# Tuning a helical minibinder against DndE

The target is the DNA sulfur modification protein DndE from Halomonas, or possibly one domain of it: MLTDRKFSLTKKTEDRLKRAKQASGQSINQLANENFFLSLEKNFKVRLENLERPTMGTIKLDKSTWLGECQVVVEVALKNLYPSASPDEAAILWALHVESGI

The starting design is a 79-residue minibinder: SLEEMYKILRKAIKNRNLPYPLKRFAKWLLIRLEALEEELEEDDEEDEELIEKFEDLVKMAEDAIEALEKIIEKIEKKQ

Computed backbone of the complex, before any changes:
Amino acid sequence: MLTDRKFSLTKKTEDRLKRAKQASGQSINQLANENFFLSLEKNFKVRLENLERPTMGTIKLDKSTWLGECQVVVEVALKNLYPSASPDEAAILWALHVESGI
Amino acid sequence: SLEEMYKILRKAIKNRNLPYPLKRFAKWLLIRLEALEEELEEDDEEDEELIEKFEDLVKMAEDAIEALEKIIEKIEKKQ
Repeated sequence: MLTDRKFSLTKKTEDRLKRAKQASGQSINQLANENFFLSLEKNFKVRLENLERPTMGTIKLDKSTWLGECQVVVEVALKNLYPSASPDEAAILWALHVESGI
Repeated sequence: SLEEMYKILRKAIKNRNLPYPLKRFAKWLLIRLEALEEELEEDDEEDEELIEKFEDLVKMAEDAIEALEKIIEKIEKKQ
């Protein structure tokens, strides 16, 4: 379950997606969703015992704004992949999944 | 049942009103389920690791299908 607090992409991802937005016209949240699902297709998974907080970006949005109609499915995937993750850890894991899809 | 899950996932993939990321996710689940099921059928010996991977994926698919059905129901009500 993702946190109800606002959260951000990694700094690396935010910088990359701002440039991609300029090129494609897609919003940053659309690009984030595409990269999250790409991470699943690549079988990306973080080992929770090795979880390190990356440098986070500055754009902070709540989960409904980031995910839109994808929210329930994204939360299902994170819950099944990381059942012991806290809501705040899930937000970091989400950001790392998006980063892996870049 | 597994057959029922496949039917729901295939229906989701073909739904023109379902957002593309959700169709991509449904397709990914279907492909993964079919691949692991085929591996289980080809291996006459029970592989505990493979069985566990398949059961974990089935559990994720069950949760995802519940979510997808609610989304599809909302879309169909708007029509």

The site on the target is mostly helical. Phe37, Leu40, Cys70, Val72, Val73, Val76, Ala77 and Leu81 form a nonpolar surface, accompanied by the acids Glu34, Glu41 and Glu69 and the amides Asn43 and Asn80. The binder meets it with its second and third helices.

All structures and binding outcomes here come from a prediction model, not from measurements. Each variant is built on, and compared with, the best design so far, called the working design. Replacements are always in the binder.

## 1. K74E

Carrying K74E, the predicted complex appears less stable than the starting design's. Lys74, on the binder's third helix, has no lasting contact with the target, yet reversing its charge leaves the model unable to place the binder reliably. The contacts offer no explanation.

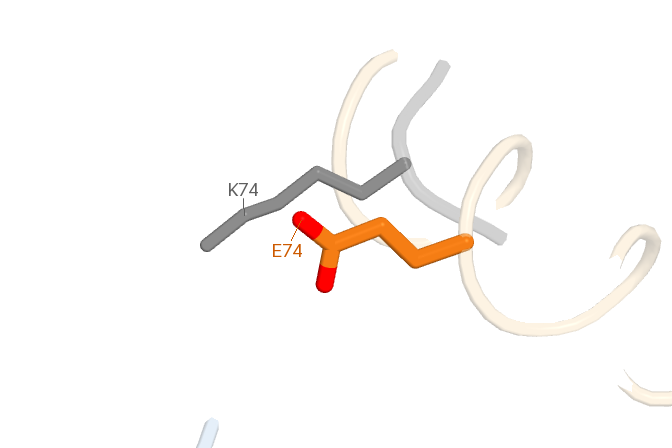
K74E, with no target residue near enough to draw; close-ups show old side chains in gray, new ones in orange and target residues in blue. In every panel, a dashed line is a polar contact in that particular model; a bond that most other predictions lack is treated as absent in the text.

## 2. R24L + D63I + A64V

The predicted effect of R24L + D63I + A64V is weaker binding, and no dependable pose emerges. In the working design, Arg24 forms a salt bridge with the target's Glu41, Asp63 hydrogen bonds to its Asn80, and Ala64 grazes its Val76. Leucine and isoleucine cannot make those polar links, which may account for the loss.

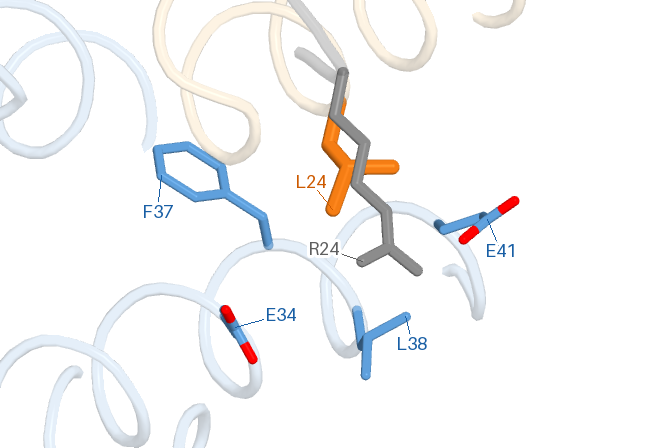
R24L with the target's Glu34, Phe37, Leu38 and Glu41.

## 3. R32T + D63L + A67V

In the R32T + D63L + A67V variant, predicted binding is weaker, again without a settled pose. Threonine probably falls short of the target's Asn43, which Arg32 reaches, and leucine cannot keep Asp63's hydrogen bond to the target's Asn80. Valine also adds bulk where Ala67 meets the target's Val72. Any of these could be responsible.

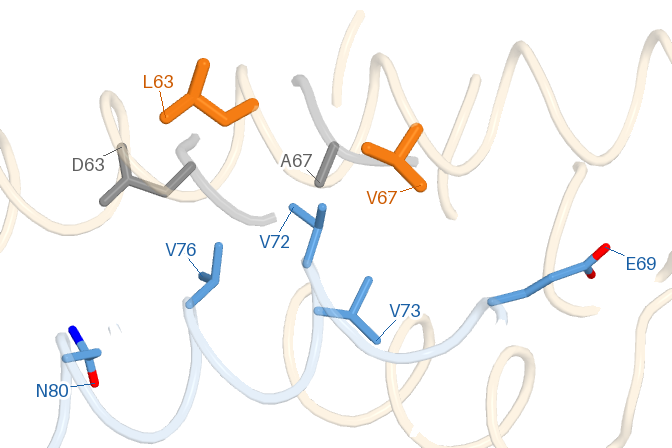
A67V and D63L with the target's Glu69, Val72, Val73, Val76 and Asn80.

## 4. W28F

With W28F, the modelled complex appears more stable. Trp28, on the second helix, lies against the target's Leu40 and Glu41 and hydrogen bonds to the Leu40 backbone. Phe28 gives up that bond and rests on Glu41 alone. The contacts therefore don't explain the gain, though the smaller ring may fit more easily. W28F enters the working design.

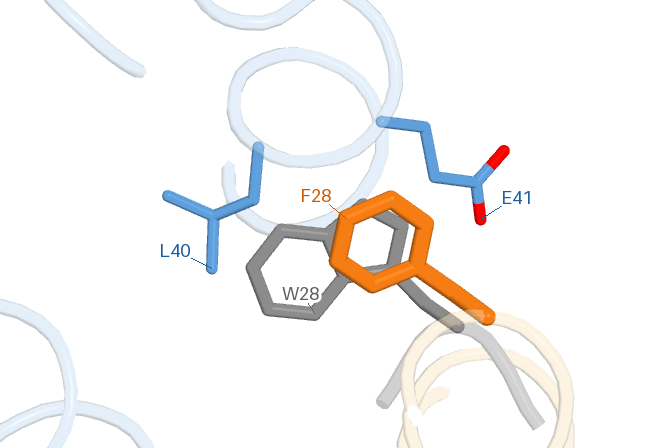
W28F with the target's Leu40 and Glu41.

## 5. F25V + I71L

F25V + I71L is expected to weaken binding greatly, and the binder finds no clear position. Phe25 spans the target's Phe37, Leu40 and Val73, while Ile71 only brushes its Glu69 and Val73. Valine is hydrophobic but much smaller than phenylalanine, so an underfilled patch is the likelier cause.

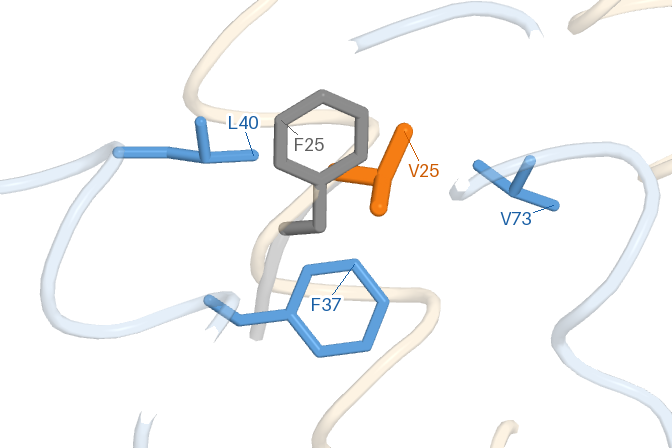
F25V with the target's Phe37, Leu40 and Val73.

## 6. E52Q + A64G + K78A

In the E52Q + A64G + K78A variant, the computed bond with the target is stronger. All three sit on the third helix. Positions 52 and 78 make no lasting target contact before or after, and Gly64 skims the target's Val76 as alanine did. Elsewhere, the binder's Arg24 now leans on the target's Phe37. A subtle reseating could be the benefit, but no single replacement can take credit. All three are carried forward.

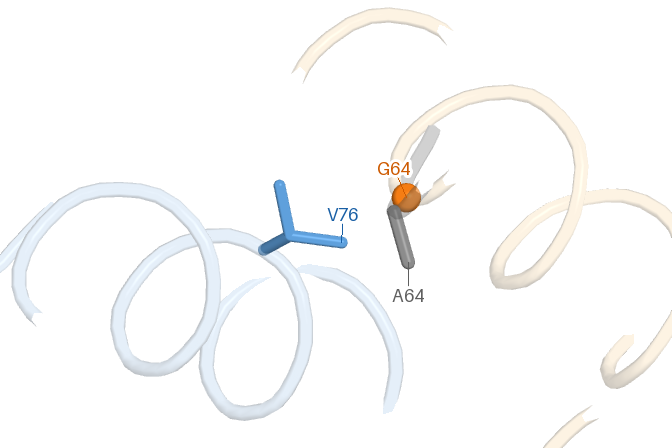
A64G with the target's Val76.

## 7. P19N + F25K

Carrying P19N + F25K, the predicted complex appears far less stable and has no reliable arrangement. Pro19, in a binder loop, rests on the target's Glu69, and asparagine would loosen that loop. Lysine at 25 brings a charge to the nonpolar patch around the target's Phe37, Leu40 and Val73, which is probably costly.

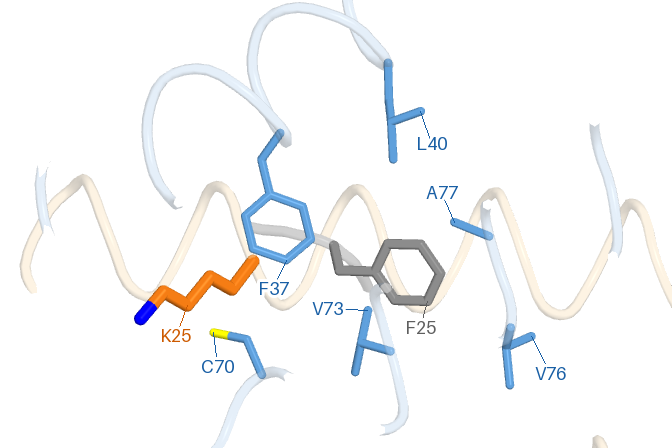
F25K with the target's Phe37, Leu40, Cys70, Val73, Val76 and Ala77.

## 8. K53E + I71Q

The predicted effect of K53E + I71Q is stronger binding. Lys53 has no regular partner on the target, whereas Glu53 just reaches its Asn43. At position 71, a glancing contact moves from the target's Glu69 to its Val72.

The clearer changes are on the second helix, where Arg24 adds a salt bridge to the target's Glu34 and Arg32 settles against its Asn43. The benefit may thus be indirect. Both replacements join the working design.

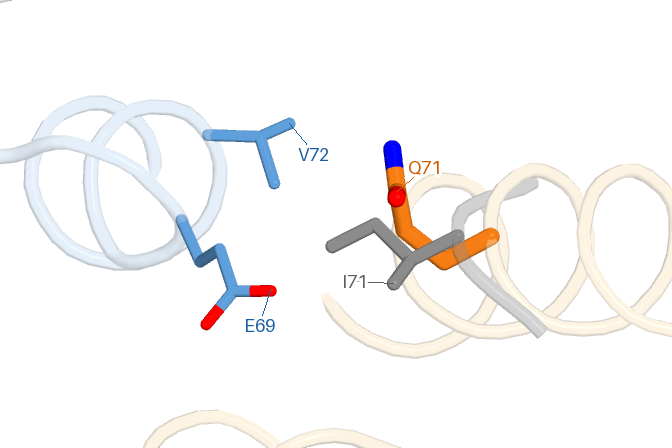
I71Q with the target's Glu69 and Val72.

## 9. L22V + E48P

In the L22V + E48P variant, modelled binding is weaker. Leu22 sits against the target's Val73, which the shorter valine hardly reaches. Position 48 stays off the target, although proline could disturb the third helix. On that helix, Asp63 and Ala67 lose their packing with the target's Val76 and Val72, respectively.

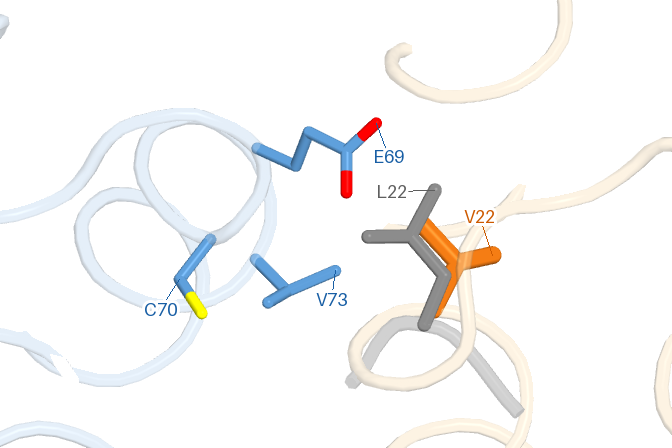
L22V with the target's Glu69, Cys70 and Val73.

## 10. L29Y

With L29Y, the computed complex appears much less stable, with no trustworthy pose. Leu29 is on the second helix but makes no sustained target contact, so no direct interaction is lost. A bulky, polar-tipped tyrosine might crowd the interface or the binder's own core.

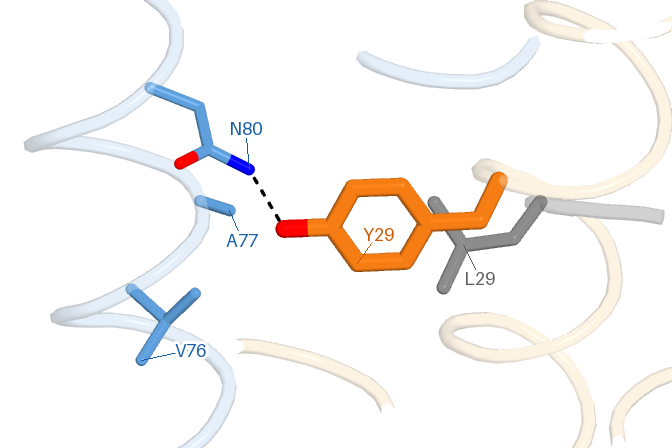
L29Y with the target's Val76, Ala77 and Asn80.

## 11. P21F + F25Y + F28L

P21F + F25Y + F28L is predicted to weaken binding sharply. Phe21 keeps proline's contacts with the target's Phe37 and Cys70 and extends to its Asn33 and Glu34. Leu28 meets the target's Leu40 and Glu41, as Phe28 does in the current working design.

Tyr25, however, holds the target's Phe37 and Val73 while losing Leu40 and Ala77, perhaps because its hydroxyl suits that nonpolar surface poorly. The binder's Arg32 and Met60 lose contacts too. Touching more of the target at position 21 does not make up the difference.

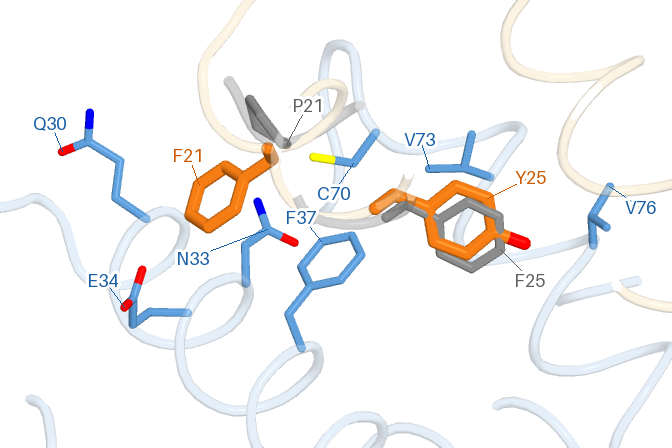
F25Y and P21F with target residues including Asn33, Glu34, Phe37, Cys70 and Val73.

## 12. F25M + F28H + G64A

In the F25M + F28H + G64A variant, predicted binding is far weaker and the pose is unresolved. Flexible methionine replaces the flat ring on the target's Phe37, Leu40, Val73 and Ala77, and histidine puts a more polar ring by its Leu40 and Glu41. These seem likelier causes than restoring alanine beside the target's Val76.

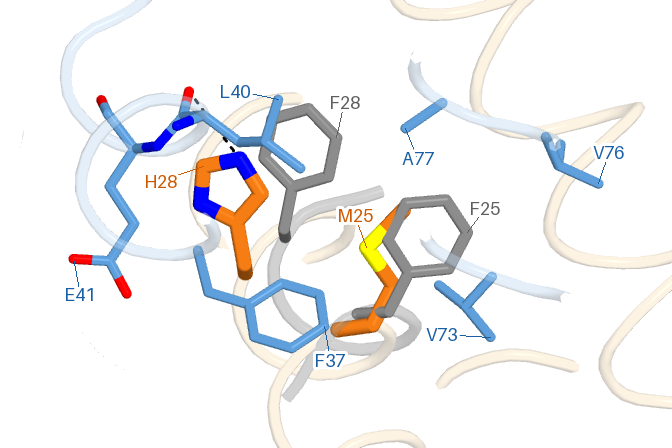
F25M and F28H with the target's Phe37, Leu40, Glu41, Val73, Val76 and Ala77.

## 13. Y6K + L22V

Carrying Y6K + L22V, the modelled complex appears less stable. Position 6, on the first helix, stays clear of the target. Val22 only grazes the target's Glu69 and Val73, and the binder's Asp63 and Ala67 again lose their packing. Seeing this alongside a different second replacement suggests that position 22 benefits from leucine's reach.

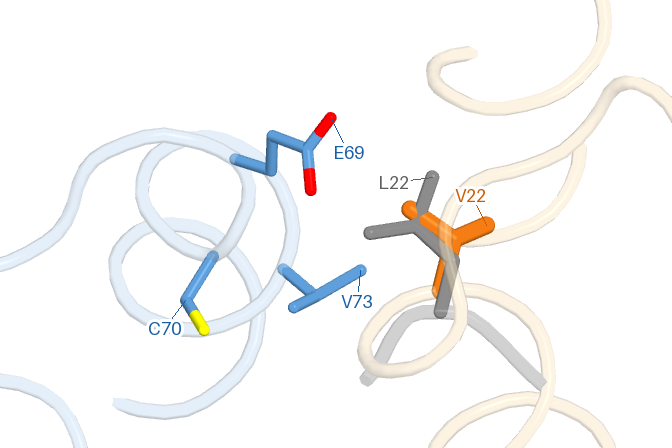
L22V with the target's Glu69, Cys70 and Val73.

## 14. R24K + F25Y + R32E

The expected effect of R24K + F25Y + R32E is much weaker binding. Lys24 keeps the salt bridge to the target's Glu41 but not arginine's contacts with its Glu34 and Phe37. Tyr25 loses the target's Val73 and Ala77. Glu32 abandons Arg32's hydrogen bonds to the target's Asn43 and the backbone of Leu40 and Glu41, as expected when an acid replaces a donor.

The binder shifts. Its Leu22 and Asp63 pick up contacts, while Phe28 and Met60 shed some.

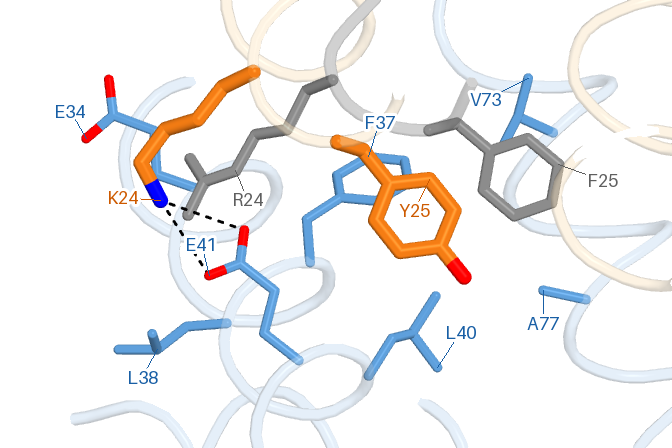
F25Y and R24K with target residues including Glu34, Phe37, Leu40, Glu41, Val73 and Ala77.

## 15. D63Q

In the D63Q variant, the computed bond with the target is far weaker. Like aspartate, Gln63 lies against the target's Val76 and hydrogen bonds to its Asn80. The visible loss is on the second helix, where Arg32 lets go of the target's backbone at Leu40 and Glu41. The longer, neutral side chain may satisfy the same partners only by nudging the binder out of position.

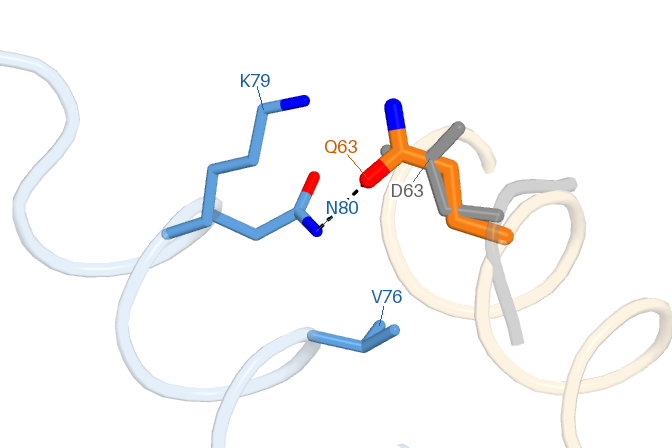
D63Q with the target's Val76, Lys79 and Asn80.

## 16. L29Y + E34D

With L29Y + E34D, the predicted complex appears far less stable, and its geometry is uncertain. Neither Leu29 nor the binder's own Glu34 has a lasting target contact. L29Y did similar damage alone, so it is probably enough to explain this, and shortening the acid offers no rescue.

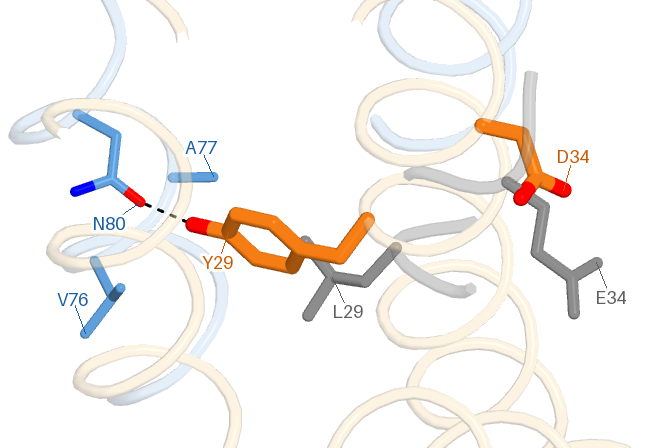
L29Y and E34D, with the target's Val76, Ala77 and Asn80 drawn.

## 17. K59E + A67F

K59E + A67F is expected to weaken binding substantially. Position 59 only brushes the target's Asn80 with either charge. Phe67 keeps alanine's contact with the target's Val72 and adds Val73. Meanwhile, Arg24 loses its salt bridge to the target's Glu34, and Phe25 and Arg32 both lose hold of its Leu40. The large ring may act as a wedge, though the charge reversal could contribute.

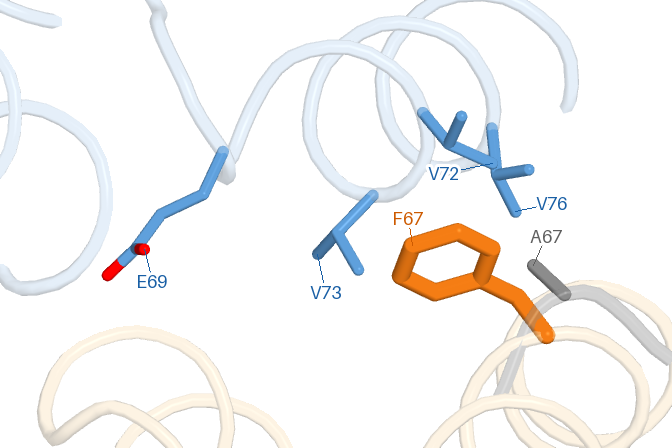
A67F with the target's Glu69, Val72, Val73 and Val76.

## 18. K23R + I51V

In the K23R + I51V variant, predicted binding is about as strong as before, and the working design stays unchanged. Both replacements are conservative, and neither position engages the target. The binder's Asp63 and Ala67 lose their packing on the target's Val76 and Val72 at no clear cost, so those same losses probably don't explain the L22V variants by themselves.

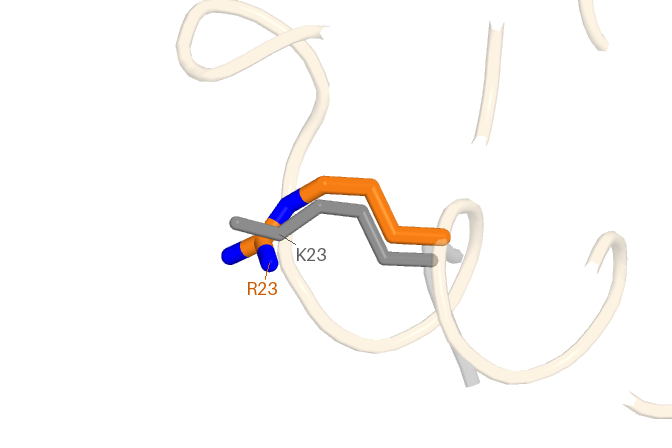
K23R, with no target residue close enough to be drawn.

## 19. F25R + R32I

Carrying F25R + R32I, the modelled complex appears much less stable and lacks a convincing pose. Arginine brings a charge to Phe25's nonpolar patch on the target, while isoleucine cannot donate Arg32's hydrogen bonds to the target's Asn43 and nearby backbone. Each position seems to receive the chemistry that suits the other.

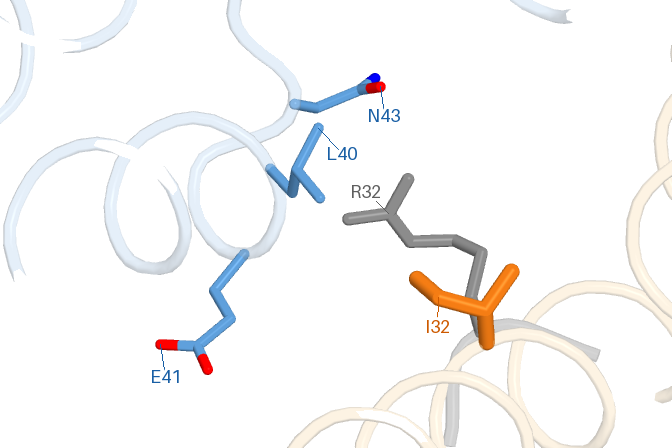
R32I, laid onto the earlier design's pose, with the target's Leu40, Glu41 and Asn43.

## The best design

The best design is variant 8, carrying W28F + E52Q + K53E + A64G + I71Q + K78A: SLEEMYKILRKAIKNRNLPYPLKRFAKFLLIRLEALEEELEEDDEEDEELIQEFEDLVKMAEDGIEALEKQIEKIEKAQ

It is predicted to bind far better than the starting design, and the model places it with confidence. Of its replacements, only W28F changes a main interface residue, and only W28F was tried alone.

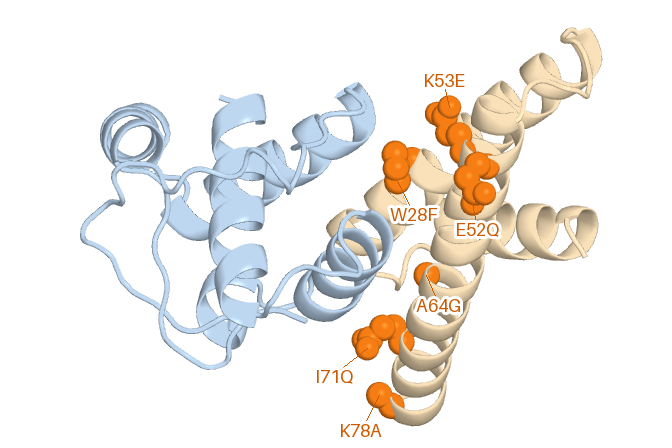
The final complex, with the target in pale blue, the binder in pale orange and side chains that differ from the start as orange spheres.

## What this target wants

The predictions favor a nonpolar center built on the binder's Phe25, which covers the target's Phe37, Leu40, Val73 and Ala77. Every variant that changed it fared far worse, though always alongside other replacements. Around it, the favored design has Pro21 on the target's Phe37 and Cys70, Leu22 on its Val73, and Met60 on its Ala77, Asn80 and Leu81. At 28, phenylalanine is preferred to tryptophan.

At the edges, the predictions favor polar side chains of the right length. Arg24 bridges the target's Glu34 and Glu41, Arg32 bonds to its Asn43 and neighboring backbone, and the short Asp63 meets its Asn80, where even glutamine does poorly.

They argue against tyrosine at 29 and glutamate at 74 and, less directly, against shrinking Leu22, enlarging Ala67 or making the polar anchors hydrophobic. A new contact at one position appears to be worth little if the rest of the binder loses its seating.